Engineer: The target is an RNA polymerase sigma-70 factor from Actinomycetes, possibly just one domain: MPLDEISARWVADLQATGAVREDAHARLHDLLLRAARAEVGRRSGRVRLSGVELDDLAYQAAADAMLAVLGKLAGFRGESRFTTWAYKFVMLEVSAKIGRHFWTRKPTLPLDEADWERIPARFGLSSENEAEWRELMDAFRHSMEHELNERQRLIFKAIVLDGVPLDTLCVELSTNRNAIYKNLYDARRKLRAALVAKGHLSEDAS

The starting minibinder has 78 residues: MKKRKISRRTEIIILVLFAGGLFYNVYLPDAIENGEPFDGIDEDIERFIEKMAKWLFGEDYELSEEDMEILKEVVRSR

Backbone model:
Amino acid sequence: MPLDEISARWVADLQATGAVREDAHARLHDLLLRAARAEVGRRSGRVRLSGVELDDLAYQAAADAMLAVLGKLAGFRGESRFTTWAYKFVMLEVSAKIGRHFWTRKPTLPLDEADWERIPARFGLSSENEAEWRELMDAFRHSMEHELNERQRLIFKAIVLDGVPLDTLCVELSTNRNAIYKNLYDARRKLRAALVAKGHLSEDAS
Amino acid sequence: MKKRKISRRTEIIILVLFAGGLFYNVYLPDAIENGEPFDGIDEDIERFIEKMAKWLFGEDYELSEEDMEILKEVVRSR
């Protein structure tokens, strides 16, 4: 497929030298920073950070995204717009920075951050149905505390609930990706069994 | 013997509990590493949610369009 003209210009300018490259780097940084600020802003209600702290995260995410874009530029296949492809790196870095922030402050369940308040009303979250939500969440929380071993609970909370990056967790636990996936699989199986025992899932579900 | 089917509401809740962390920690990094096309975040989230639902509930599981839109919003907002 032909690469669009704007994307081709980005790739050519970023691979150039001298003033052309320096201008392209400045434009890329500005683009990534605007994207990072937008992403951080969209998530601001869940992280309880000041505007200054949020902007610091946006700057950090944009800087790291820029390094990643430049380091992987040869891998850009032109199957999407360059700016769309670059935005993936911003999404990853913002998620990573927010996840690391929660990790260093002891992970909490995202449910305390009111993520549930954003689920559309057609999901049945009227006041009439709120007790059902709480009953399931209490059962899930109890199962996390009593059915998982310490390592499984740590990995499940970090990855699934708090959004800690996989590579960060691998380093912190001196382990690898496959070992983390095994722990997640085992944790899922234990949590499923506990929910069956409490009547929230069918015994016959595989 | 009683049989208890997983209610739609329970299935959605379980998917919500799992969806956001694995998208950003598994799906998105793998897509970036492989240089996969990226036409928009919603399309990638939708593919991930379908994969997650089948992983949780079986290869024959199908998710309604209504439920998919709810789940996409939850994952996107994470």

What is the site like?

Analyst: It is mostly helical, mixing hydrophobic target residues such as Leu92, Phe123 and Phe140 with charged ones such as Arg43, Glu132 and Arg188. Every structure here, like every gain, loss or neutral effect, is computed rather than measured. The starting design, our first reference, cannot be placed reliably on the target.

Engineer: What happens with methionine in place of both Arg4, in a loop, and Leu17, in helix 1?

Analyst: The predicted effect is negative. Neither design has a dependable pose, so contacts cannot explain it, and neither substitution can be singled out.

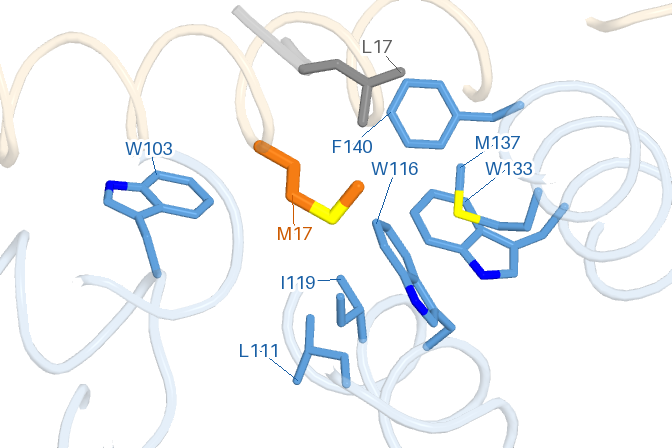
Methionine (orange) in place of Leu17 (gray), with target residues including Ile119, Met137 and Phe140 in blue. Only one of the repeated predictions is pictured each time, with dashes for its possible hydrogen bonds; the text follows the consensus of the predictions, so the two can differ.

Engineer: And glutamate in place of Tyr24, in helix 1?

Analyst: That candidate is less likely to bind, by the model. An aromatic ring gives way to a negative charge, but without a trustworthy pose the cause stays open.

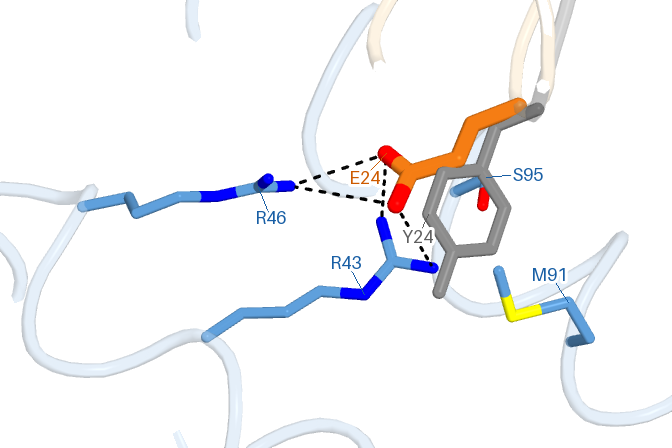
Glutamate in place of Tyr24, with target Arg43, Arg46, Met91 and Ser95.

Engineer: What about arginine in place of Leu17?

Analyst: It is predicted to destabilize the complex. The position may prefer a hydrophobic side chain, though placement is too uncertain to tell. The start remains the reference.

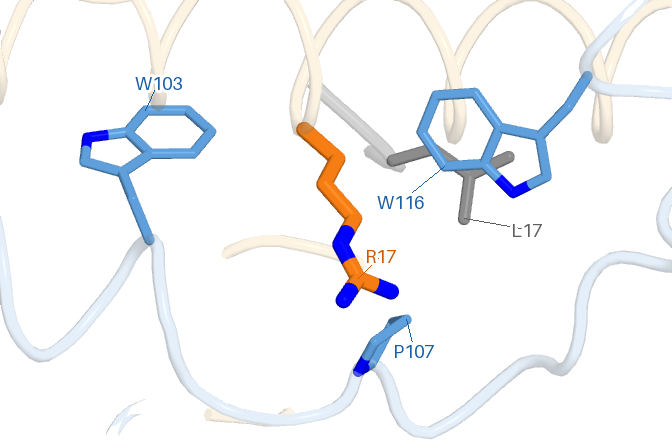
Arginine in place of Leu17, the old binder overlaid on the new pose, with target Trp103, Pro107 and Trp116.

Engineer: How does glutamine in place of Arg78, at the C-terminus, fare?

Analyst: The modelled interaction gets stronger, and this becomes the reference. A credible pose appears, with the binder's Gln78 hydrogen-bonding through its backbone to target Arg43. That bond needs no particular side chain, so the benefit may come from removing a positive charge near a target arginine.

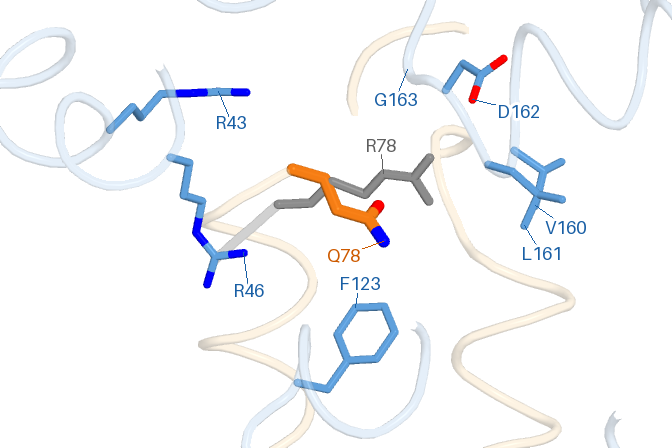
Glutamine in place of Arg78, with target residues including Arg43 and Arg46.

Engineer: Take aspartate in place of Leu28, in helix 1, with glutamate in place of Trp55, in helix 2.

Analyst: The pair is predicted to destabilize the complex greatly and is dropped. In the reference, Leu28 lies against target Lys88 and Leu92, and Trp55 against target Arg188 and Arg192. The candidate has no reliable pose. Acidic groups apparently cannot replace that packing, even beside basic residues, though either substitution could be responsible.

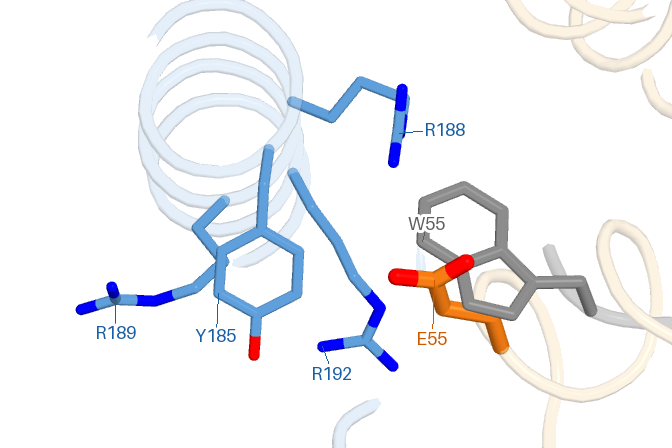
Glutamate in place of Trp55, with target Tyr185, Arg188, Arg189 and Arg192.

Engineer: What of threonine in place of Asn25, in helix 1, with aspartate in place of Val74, in helix 3?

Analyst: The predicted effect is large and positive, so both join the reference. Asn25 hydrogen-bonds to the target backbone at Val164 and Leu166, whereas Thr25 bonds to it at Ile159 and rests against target Ile159 and Gly163. Asp74 keeps valine's contact with target Phe123 and adds a salt bridge to target Arg122. The binder's Gly21 also gains a backbone-to-backbone hydrogen bond with target Val160, while its Arg9 and Ile12 reach target Leu125 and Phe123, respectively. Helix 1 may be seating better, but the credit belongs to the pair.

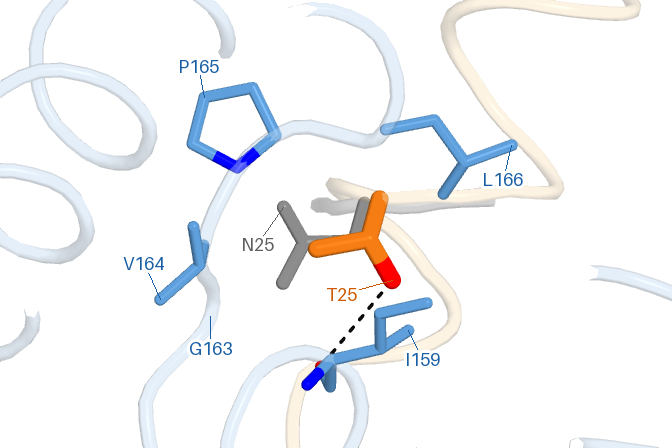
Threonine in place of Asn25, with target Ile159, Gly163, Val164, Pro165 and Leu166.

Engineer: And glutamate in place of Met52, in helix 2?

Analyst: This is predicted to stabilize the complex and is carried forward. Methionine only leans on target Arg188, while glutamate forms a salt bridge with it, the likely source of the gain. Backbone hydrogen bonds also appear from binder Phe18, Ser77 and Gln78 to target Arg188, Arg43 and Ser95, respectively.

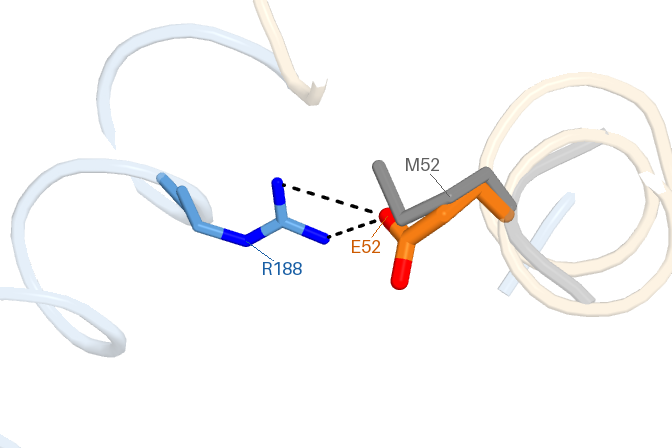
Glutamate in place of Met52, with target Arg188.

Engineer: What does valine in place of Ile70, in helix 3, do?

Analyst: The predicted effect is neutral, so the reference stands. Both side chains touch target Phe123, suggesting that isoleucine's extra carbon adds little.

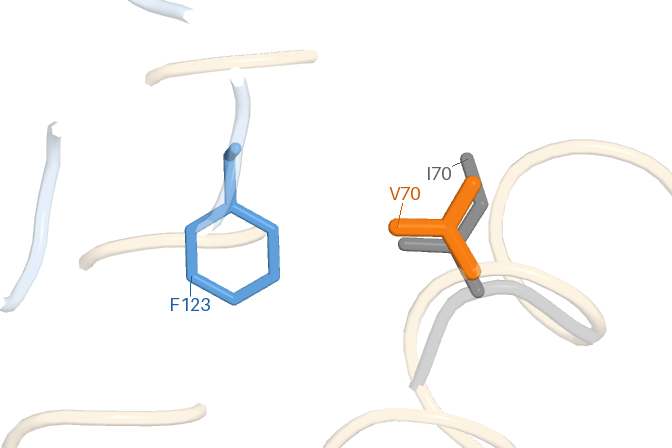
Valine in place of Ile70, with target Phe123.

Engineer: Consider threonine in place of Arg9 and lysine in place of Asp30, both in helix 1.

Analyst: The modelled interaction stays about level, and neither is kept. Arg9 only grazes target Asn129, while Thr9 sits against target Leu125 and Trp133. Lys30 gives up aspartate's salt bridge to target Arg177 and hydrogen bond to target Tyr181, though it still touches that tyrosine. New packing, here and elsewhere, may offset those losses.

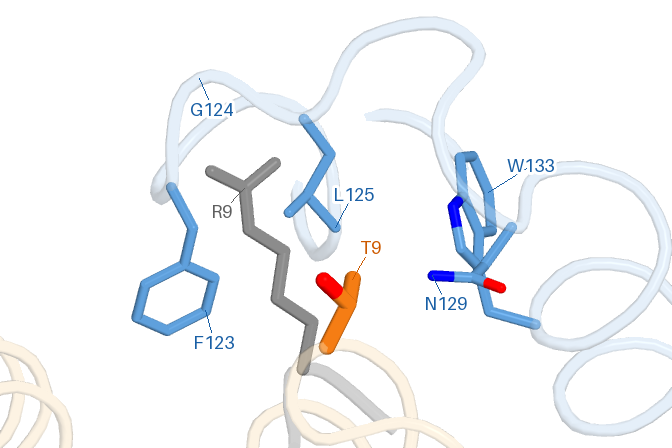
Threonine in place of Arg9, with target residues including Leu125, Asn129 and Trp133.

Engineer: How about alanine in place of Ser77, in helix 3?

Analyst: It is about as likely to bind, by the model, and serine stays. Contact with target Arg42 persists, while backbone hydrogen bonds to target Arg43 and Arg46 disappear. New contacts from binder Arg9 and Phe38 may compensate.

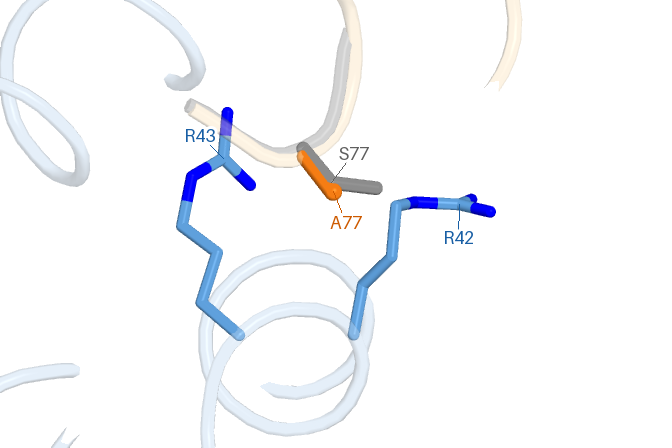
Alanine in place of Ser77, with target Arg42 and Arg43.

Engineer: And leucine in place of Ile13, in helix 1?

Analyst: Predicted stability hardly moves, so the reference holds. Leucine retains contact with target Trp133 and Leu136 and extends to target Ile119, Pro120 and Met137. The contacts do not explain why this brings no gain.

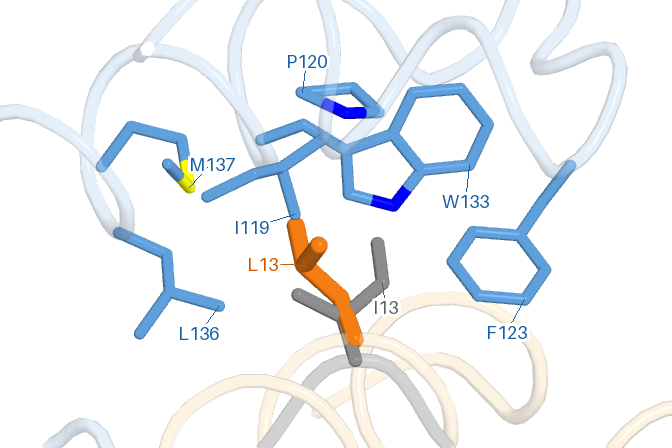
Leucine in place of Ile13, with target residues including Ile119, Trp133, Leu136 and Met137.

Engineer: What comes of tryptophan in place of Tyr24, with tyrosine in place of the loop residue Asp39?

Analyst: The predicted effect is neutral, and neither is adopted. Trp24 covers target Met91, Leu92 and Ser95 as tyrosine does, but trades a hydrogen bond to target Arg43 for packing. Tyr39 settles against target Glu79, which aspartate only brushes. Elsewhere, binder Arg4 gains a hydrogen bond to target His200, while binder Asp44 loses its salt bridge to target Lys88. Such changes may cancel.

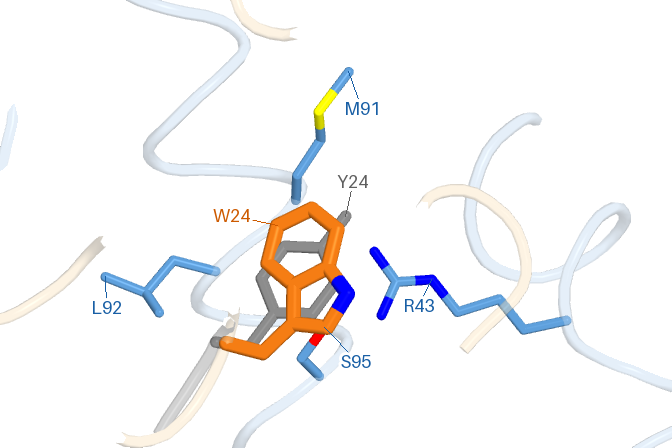
Tryptophan in place of Tyr24, with target Arg43, Met91, Leu92 and Ser95.

Engineer: What about isoleucine in place of Gly58, in the loop after helix 2?

Analyst: The modelled interaction gets much weaker, so glycine stays. Gly58 has only a glancing contact with target Ala205, yet the candidate can no longer be placed with confidence. Perhaps the loop needs a backbone shape that glycine allows, or has no room for a branched side chain.

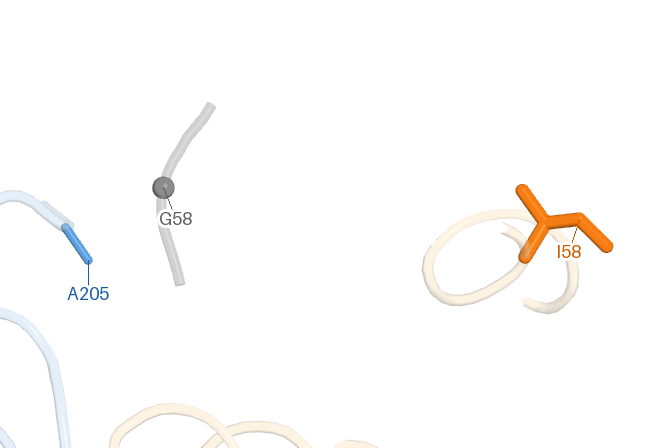
Isoleucine in place of Gly58, overlaid on the earlier design's pose, with target Ala205.

Engineer: Take leucine in place of the loop residue Phe38, with asparagine in place of Asp74.

Analyst: By the model, binding is about equally likely, and the reference is unchanged. Leu38 loses phenylalanine's backbone hydrogen bond to target Lys88. Asn74 loses the salt bridge to target Arg122 and scarcely reaches target Phe123. That cautions against crediting the earlier large gain to this bridge alone.

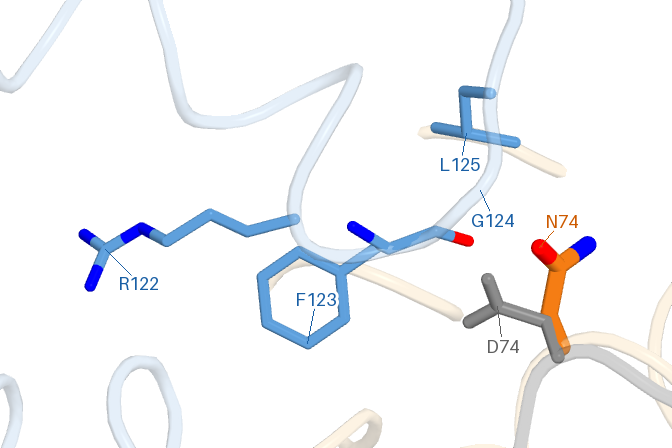
Asparagine in place of Asp74, with target Arg122, Phe123, Gly124 and Leu125.

Engineer: And phenylalanine in place of Arg9, with aspartate in place of Glu73, in helix 3?

Analyst: Predicted stability is much the same, so neither is kept. Where arginine makes little contact, Phe9 spreads over target Leu125, Asn129, Glu132 and Trp133. The shorter Asp73 loses glutamate's salt bridge to target Arg42, possibly balancing that out.

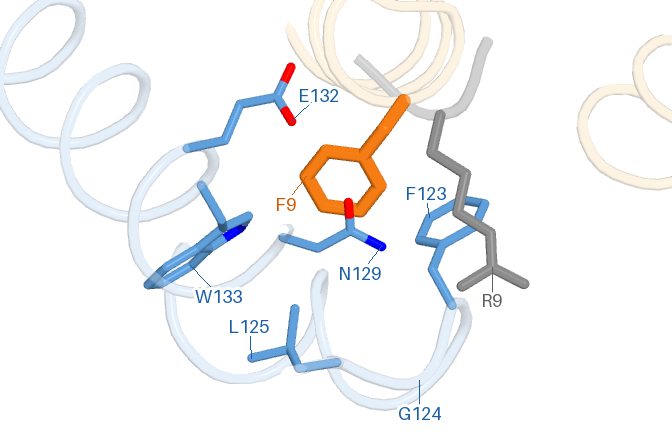
Phenylalanine in place of Arg9, with target residues including Leu125, Asn129, Glu132 and Trp133.

Engineer: How about alanine in place of Val16, in helix 1, with phenylalanine in place of Trp55?

Analyst: The modelled interaction holds steady, as does the reference. Ala16 still meets target Phe123. Phe55 preserves the packing against target Arg188 and Arg192 and the backbone hydrogen bond to the latter, so a smaller ring seems sufficient.

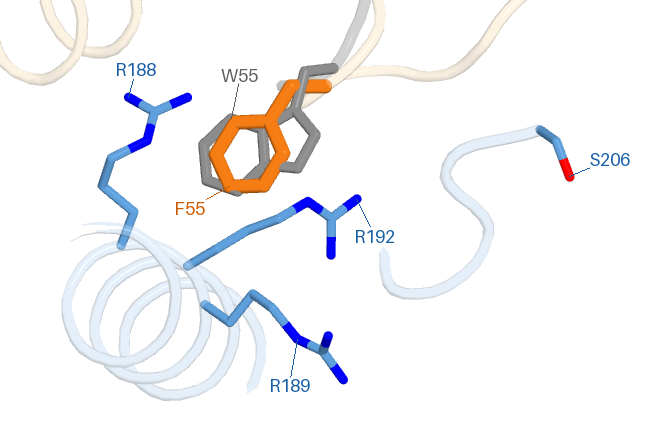
Phenylalanine in place of Trp55, with target Arg188, Arg189, Arg192 and Ser206.

Engineer: Which design comes out best overall?

Analyst: The one carrying Thr25, Glu52, Asp74 and Gln78. It has a confidently predicted interface and, by the model, is far more likely to bind than the start: MKKRKISRRTEIIILVLFAGGLFYTVYLPDAIENGEPFDGIDEDIERFIEKEAKWLFGEDYELSEEDMEILKEDVRSQ

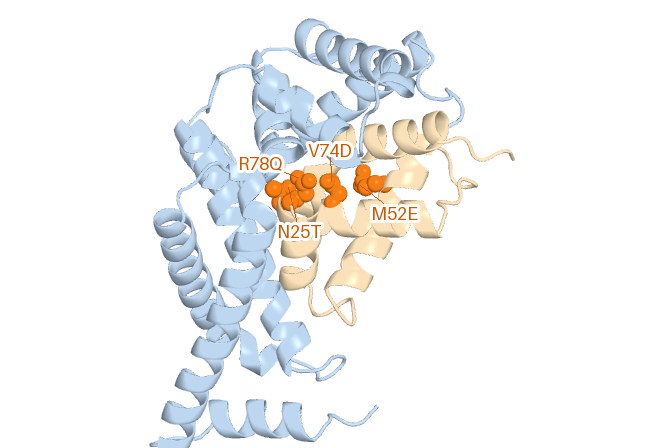
The whole final complex, target pale blue and binder pale orange, with side chains that differ from the start as orange spheres.

Engineer: So what does this target want from a binder?

Analyst: The predictions favor a hydrophobic face on helix 1, with binder Ile13, Leu17 and Phe18 covering the target's patch around Trp133, Leu136 and Phe140. Modest nonpolar side chains at binder positions 12, 16 and 70 suit target Phe123. Aromatic rings suit position 24, against target Met91 and Leu92, and position 55, against target Arg188 and Arg192.

Around that core, they favor glutamate at binder position 52 to pair with target Arg188, glutamine over arginine at 78, and Thr25 together with Asp74, although the charge at 74 may be dispensable. They argue against arginine at 17, glutamate at 24, acidic residues at 28 and 55 together, and a bulky replacement for Gly58. Extra contacts alone do not assure stronger predicted binding.